Substitutions in a nanobody against NinB

Target, the NinB protein from Pseudomonadota: MRQRMLNPKSFLLIGASQQAAAQAFLANLPLDADEPLEVVVRERQKPRRMSQNALMWAGPLRDISEQAWVQGQRFAAEVWHEQFKRDYLPEEFDPELCLEGYRKWDFTPRGDRVLVGSTTMLTRRGMTQYLQMVEAAGAALGVQFGAREGQ

Starting nanobody, numbered sequentially along the chain: QVQLQESGGGLVQAGGSLRLSCAVSGSIPLILETDWYRQAPGKQRELVASLGLLGKTEYADSVKGRFTITRDNAKNTVYLQMNSLKPEDTAVYYCHAAGFTRSNKKSVFDYWGQGTQVTVSS

The predicted pose of the binder on its target:
Amino acid sequence: MRQRMLNPKSFLLIGASQQAAAQAFLANLPLDADEPLEVVVRERQKPRRMSQNALMWAGPLRDISEQAWVQGQRFAAEVWHEQFKRDYLPEEFDPELCLEGYRKWDFTPRGDRVLVGSTTMLTRRGMTQYLQMVEAAGAALGVQFGAREGQ
Amino acid sequence: QVQLQESGGGLVQAGGSLRLSCAVSGSIPLILETDWYRQAPGKQRELVASLGLLGKTEYADSVKGRFTITRDNAKNTVYLQMNSLKPEDTAVYYCHAAGFTRSNKKSVFDYWGQGTQVTVSS
């Protein structure tokens, strides 16, 4: 039985030693014609780290949570995060906007959709587009960004 | 407790119209999204229409141009206007909301109505 837990592995090919490590890794992979492995080579797209998502929380989401009023009430940044994910995450996989494995929705056996999309699965370009929509929504609610960040 | 109550279903001739209502009552949470799903016998539920907190709408391709979702915030009620009804629209229609509770603003919860039957005769 082939081990199913071959987690995705990536190598940053910046020089000969990194290339040699990638070659050695490929040479030792378990092979199974009924369950083949796939190798993908592409230009590097850095995934966002947790600290980079902290900038979203400390900037746009915080500004909106402190300034935007909806029906006489303000809401925590966590509430706005859930709302904006539902509104602005890409509906379909797009390799310019999304990292591999990205899905916005999954479905229960009954057919109900469940939000499984995450901003951590956006590329740099995808996150830029997402934040532009978030900031536009905040601006429509009277939020001033840029008081701290020049925008 | 949050309650979603659908109304407005029934029997209608093909080409006719119905307006479904979904009233939200009880310990009303912050609702991020209100949806209509439908389920025909032997099929999975399918999303029919969705309305977000900020007004964004989505529609299934099969109903686009014929169905409209709207909200009356004063009544905490969401409507589905169904025009040009077809026999294929026959199903139980369910109201669904996703939101936060008053006591727990860290988790999103799902709330469902019991459903209302829509039957479109030819």

All structures and binding outcomes described here were predicted by computation, and none was measured.

1. P29Y raised predicted affinity over the starting nanobody. The proline, in CDR1, had made no steady contact with the target, whereas the tyrosine packed against target F75. In CDR2, binder L54 also picked up a contact with target Q83. An aromatic ring offers a phenylalanine a broad nonpolar face, so the gain probably came from covering more of F75, although removing proline may also have freed the loop backbone. This mutant became the baseline, the design on which further substitutions were made and judged.

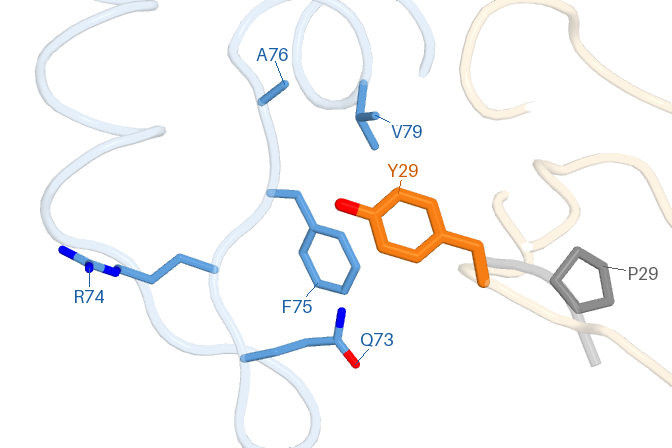
P29Y beside target F75 and V79, with the old side chain in gray, the new one in orange and target residues in blue. Throughout, dashed lines are the polar contacts of just the one model drawn; some don't hold up in repeat predictions, and the text doesn't count them.

2. With Y29R/K56R, computed binding went down, and the baseline was kept. Binder R29 still lay against target F75, but offered a flexible, charged chain in place of a ring. In CDR2, R56 did what the lysine had done: it packed against target D87, hydrogen-bonded to that residue's backbone and formed a salt bridge with target E91, while sitting near the like charge of target K104. Binder L54 traded target Q83 for F84, and binder F100 lost touch with target E82. Losing the ring was a plausible cause, but the two substitutions were not tested separately.

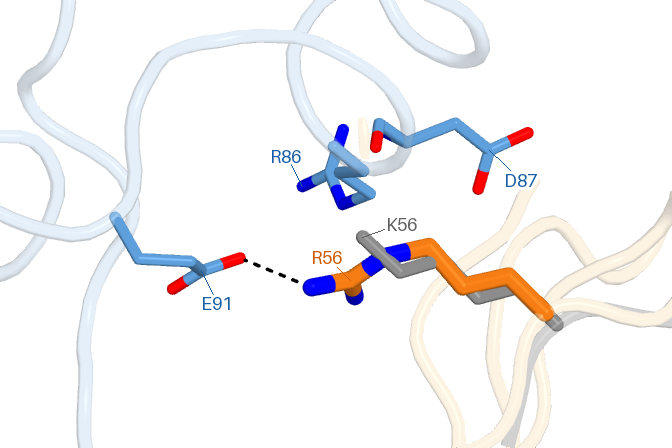
K56R with target R86, D87 and E91.

3. The Y29W/L53R mutant was expected to be a much weaker binder and was set aside. The tryptophan reached target V79 as well as F75. In CDR2, R53 kept the leucine's packing against target Q83 and added a hydrogen bond to it, and binder L54 gained target F84. These richer contacts did not explain the loss. The bulk of tryptophan or the cost of partly burying an arginine may have outweighed them.

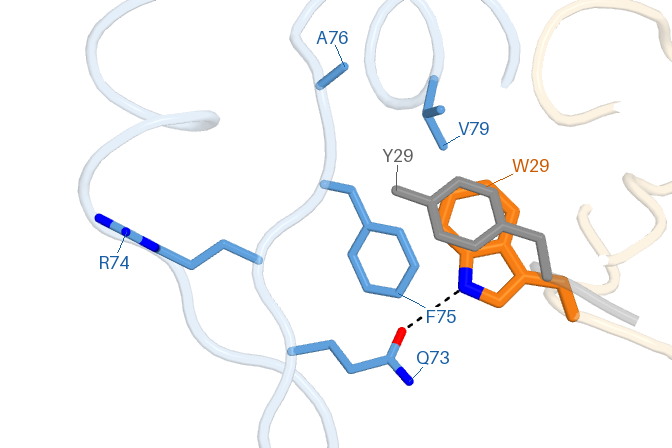
Y29W near target Q73, F75 and V79.

4. Y29I/S50W was far inferior by the score, so neither substitution was kept. In the baseline, binder Y29 rested on target F75, and the small S50 of CDR2 hydrogen-bonded to target R113. The mutant could not be placed on the target with confidence, leaving its contacts unknown. Tryptophan may have been too large for the space beside R113, and isoleucine removed the ring at binder position 29; either could have contributed.

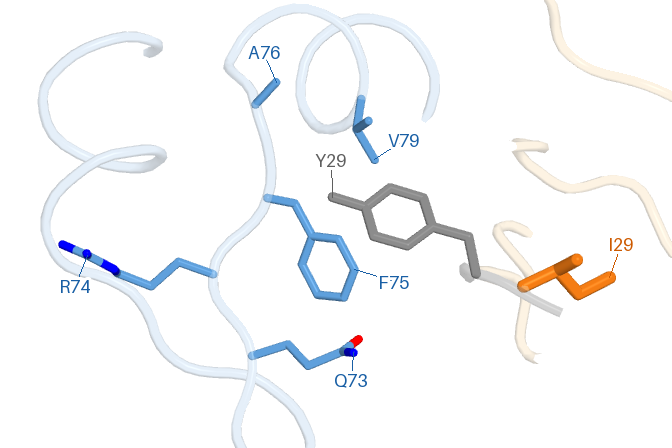
Y29I and the target segment from Q73 to A76, together with V79.

5. Predicted affinity fell sharply with Y29T, and the tyrosine stayed. The short threonine lost the packing against target F75 and only grazed target Q73. Farther away, binder L53 gained a contact with target V70, while binder S50 lost its hydrogen bond to target R113. Because this substitution came alone, it showed that position 29 mattered to the prediction. A hydroxyl group was not enough, which suggested that tyrosine's value lay in the reach and surface of its ring.

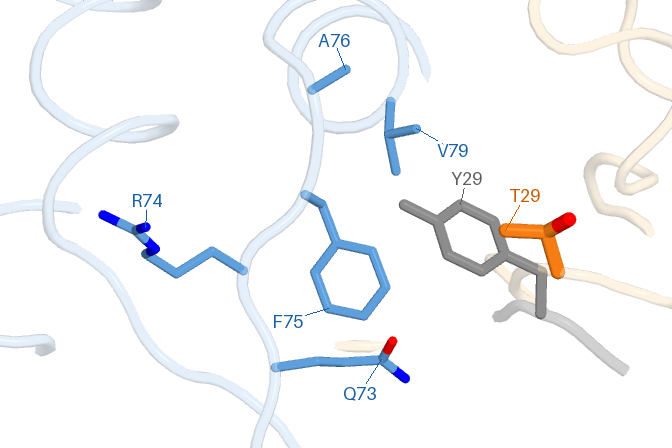
Y29T with target Q73, F75 and V79.

6. Y29A/L30Y sent computed binding far down and was discarded. Binder A29 had no lasting contact with the target. Next to it, Y30 touched target F75, as the leucine had, and extended to V79. Framework N73 of the binder gained packing and a hydrogen bond with target Q71, while binder L54 lost target Q83. In effect, the tyrosine had moved one place along CDR1, and it apparently could not do the same job from there.

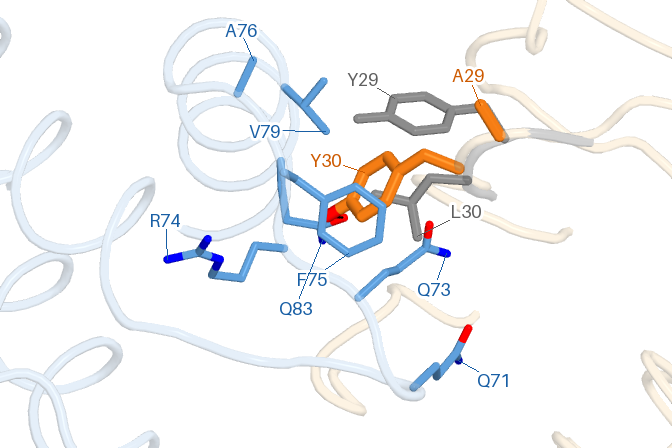
Y29A and L30Y among target Q71, F75, V79 and Q83.

7. For V108A, predicted affinity was much lower, and valine was retained. This CDR3 residue had packed against target E82, which alanine hardly reached. Binder Y37 also lost its packing with target D112, and binder S50 its hydrogen bond to target R113; a new salt bridge from binder R45 to target D112 did not compensate. Glutamate has nonpolar methylene groups beneath its charged tip, and valine's contact there may have helped to seat the wider interface.

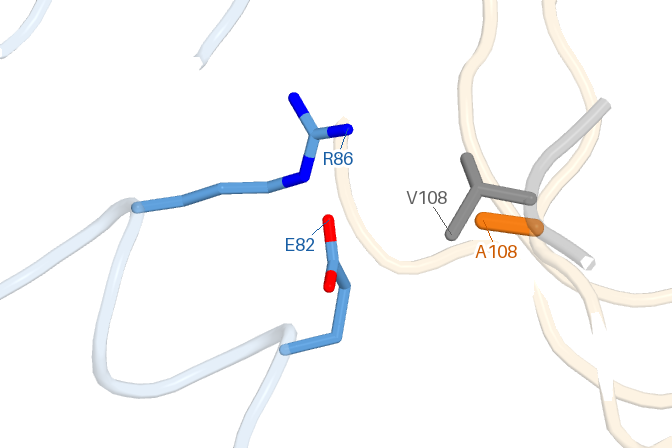
V108A beside target E82 and R86.

8. G52S/T101S sent computed binding up and became the new baseline. In CDR2, G52 had only brushed target Q83, whereas S52 hydrogen-bonded to target D87. Position 101, in CDR3, made no steady contact as either threonine or serine. Binder L32 also gained a backbone hydrogen bond with target Q83, and binder L54 gained packing with target F84. A small hydroxyl donor suits a nearby carboxylate, which made S52 the likelier contributor, though no mutant separated it from T101S.

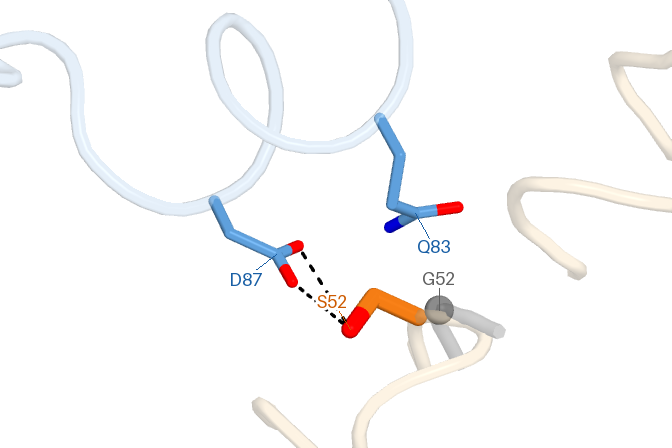
G52S with target Q83 and D87.

9. L30W/L32D was expected to be a far weaker binder, and both CDR1 leucines stayed. Binder L30 had rested against target F75, while L32 lay across target E82, Q83 and R86 and made the backbone hydrogen bond with Q83. No reliable binding arrangement emerged for the mutant. Aspartate would have removed nonpolar surface and brought a negative charge near target E82, and tryptophan might have crowded target F75, but both explanations were inferences from the baseline structure.

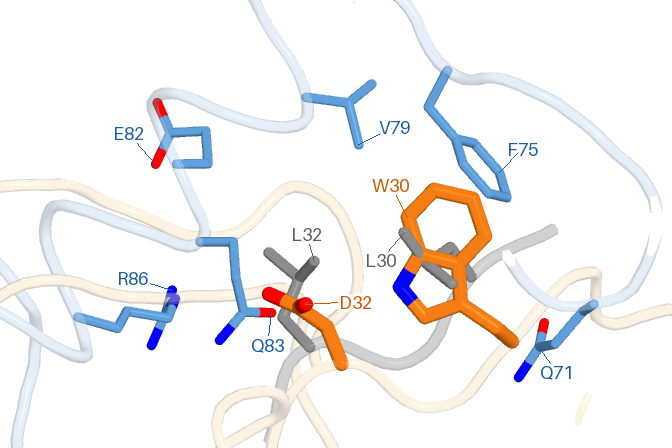
L30W and L32D, laid onto the earlier design's pose, with target F75, E82, Q83 and R86.

10. Predicted affinity rose with I28V/F100Y, and both substitutions passed into the baseline. Position 28, in CDR1, had no steady target contact before or after. In CDR3, F100 had packed against target V79 and E82, while Y100 kept only V79. The contacts therefore did not account for the gain. The added hydroxyl may have suited the polar surroundings, or the smaller valine may have helped CDR1 settle, but neither substitution could be credited alone.

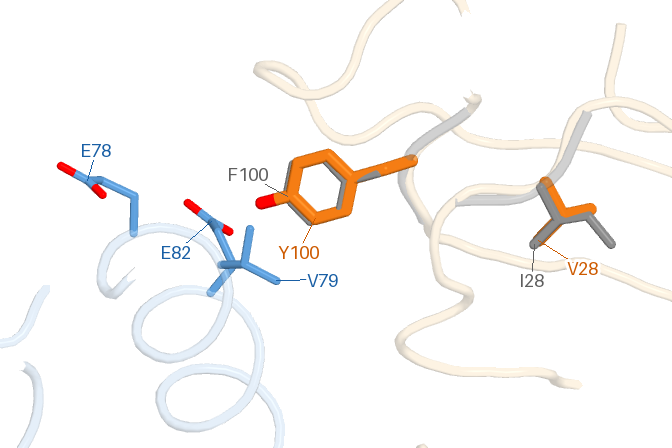
I28V and F100Y with target E78, V79 and E82.

11. L32I/Y100F was inferior by the score and was not carried forward. Binder I32 still packed against target E82, Q83 and R86, but the backbone hydrogen bond with Q83 disappeared. The restored F100 regained target E82, and binder E33 gained packing and a salt bridge with target R86. Isoleucine branches close to the backbone and may have disturbed the geometry of the hydrogen bond. The mutant also undid part of the previous change, so either position could have been responsible.

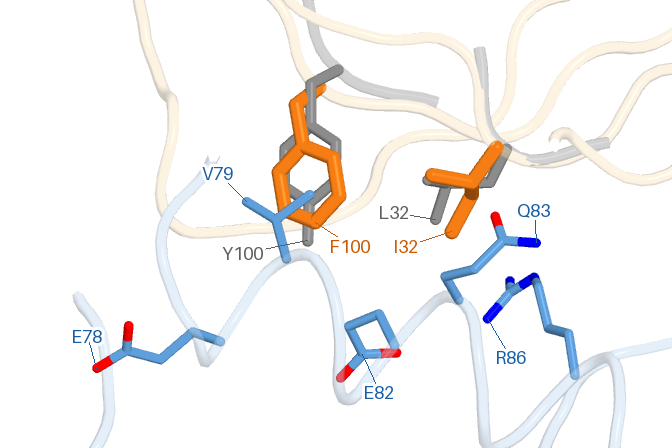
L32I and Y100F alongside target V79, E82, Q83 and R86.

12. With L32R/L53N, predicted affinity fell steeply, leaving the baseline unchanged. The two binder leucines, from CDR1 and CDR2, had both packed against target Q83, with L32 also covering target E82 and R86. The mutant's placement was too uncertain to assign contacts. Two polar side chains probably fitted this stretch of helix less well than the leucines, and arginine risked repulsion from target R86.

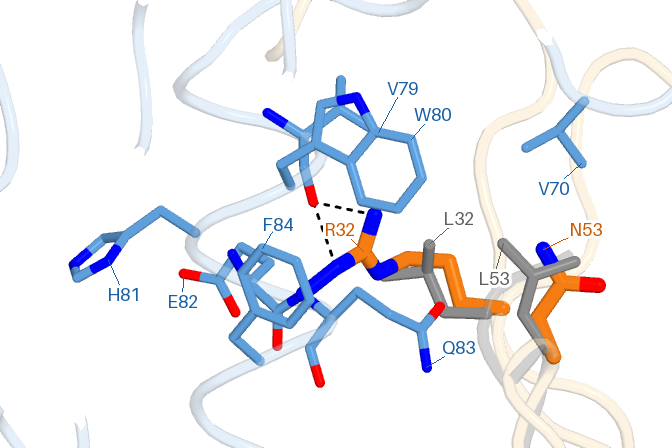
L32R and L53N with target V70 and the helical stretch from V79 to F84.

13. Computed binding went down for L30I/S107K, so the pair was dropped. Binder I30 kept the contact with target F75 and added V79, and binder E33 formed a salt bridge with target R86. Position 107, in CDR3, had no persistent target contact as serine or lysine. Nothing in these contacts explained the decline; altered branching in CDR1 and added charge in CDR3 both remained possible causes.

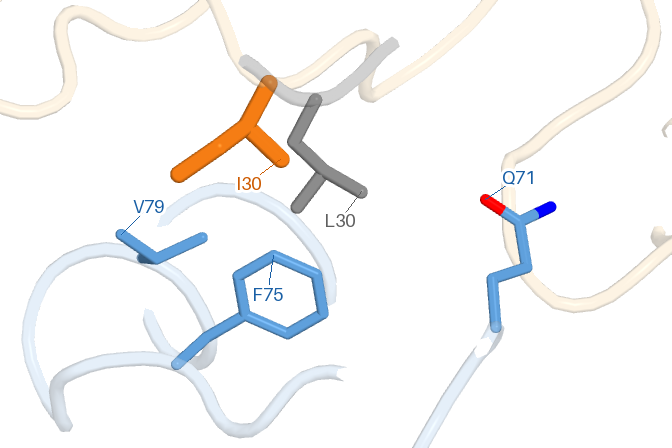
L30I near target Q71, F75 and V79.

14. L32R/S50A had much lower predicted affinity and was rejected. Binder R32 still touched target E82 and R86, but lost both the packing and the backbone hydrogen bond with Q83, and its positive charge sat close to that of R86. Binder A50, lacking a hydroxyl, gave up the hydrogen bond to target R113. Binder L53 and V108 also lost their contacts with target Q83 and E82, respectively, although binder E33 gained the salt bridge with R86. Repulsion and lost hydrogen bonds probably both contributed.

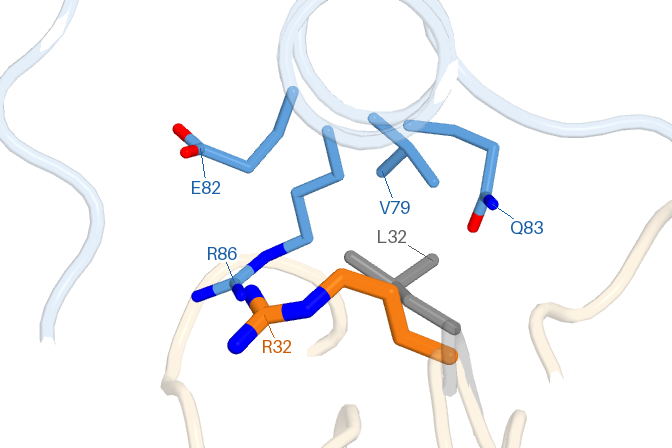
L32R with target V79, E82, Q83 and R86.

15. The S52N/Y100L mutant was far inferior by the score, and the baseline stood. Binder S52 had hydrogen-bonded to target D87, and Y100 had lain against target V79. The prediction gave no trustworthy complex for the mutant. Asparagine can also donate hydrogen bonds, but may have been too long for a site that had held glycine and serine. Leucine, meanwhile, removed the aromatic ring from binder position 100.

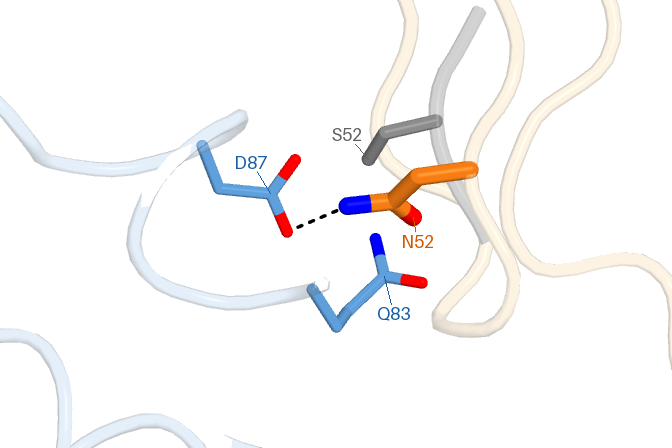
S52N beside target Q83 and D87.

16. L30W/Y100Q was expected to bind much more weakly and was not adopted. Binder W30 covered target F75 and V79, and Q100 kept a contact with V79. Binder L53 lost target Q83, while binder E33 gained the salt bridge with target R86. A polar amide was probably a poorer partner for valine than a ring. Tryptophan at position 30 had now appeared in two large predicted losses, but each time with another substitution, so its share was unclear.

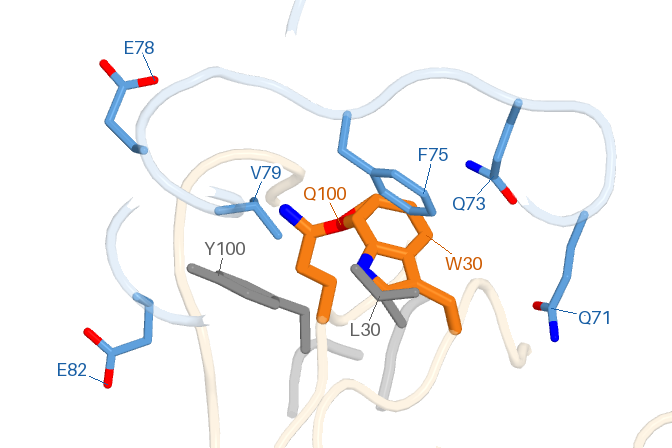
L30W and Y100Q among target F75, E78, V79 and E82.

17. A98R made computed binding drop sharply, and alanine was kept. This CDR3 residue had made only marginal contact with target R86, and the arginine placed a second positive charge beside it. Binder L32 lost its packing with R86 and its backbone hydrogen bond with target Q83, though binder E33 again paired with R86. As a lone substitution, A98R showed that arginine was poorly tolerated here, probably because its charge and bulk disturbed the contacts around binder L32.

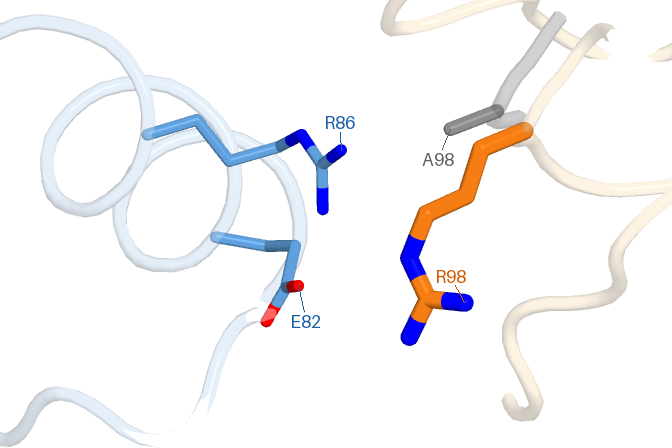
A98R with target E82 and R86.

The best design was mutant 10, which carried I28V/P29Y/G52S/F100Y/T101S. Its predicted affinity was far higher than that of the starting nanobody, and its interface was modelled with confidence.

Final sequence: QVQLQESGGGLVQAGGSLRLSCAVSGSVYLILETDWYRQAPGKQRELVASLSLLGKTEYADSVKGRFTITRDNAKNTVYLQMNSLKPEDTAVYYCHAAGYSRSNKKSVFDYWGQGTQVTVSS

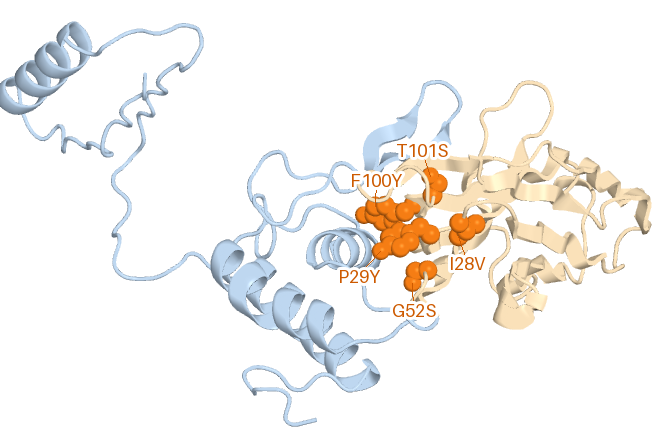
The whole final complex, with the target in pale blue, the binder in pale orange and the side chains that differ from the start as orange spheres.

The predictions favored a binder that covered target F75 and V79 with medium-sized rings and leucine: Y29 and L30 against F75, and Y100 against V79. The evidence was firmest for tyrosine at position 29. Along the target helix from W80 to D87, they favored nonpolar packing from binder L32, L53, L54 and V108, together with the backbone hydrogen bond of L32. Small hydroxyl side chains appeared to suit binder positions 50 and 52, facing target R113 and D87.

The best design also kept salt bridges from binder K56 to target E91 and from binder E33 and E58 to target R113. Its framework residues Y37, Q44, R45, L47 and W112 held the target segment from P109 to R113. Of all these, only K56 was varied, so their preferences remained open.

The predictions disfavored shortening binder position 29 or 108 and placing arginine at position 98, near target R86. Paired substitutions argued more tentatively against charge at binder position 32, tryptophan at 29, 30 or 50, polar residues at 53 and loss of the ring at 100. Extra contacts alone were a poor guide, since several mutants gained packing or a salt bridge while their predicted affinity fell.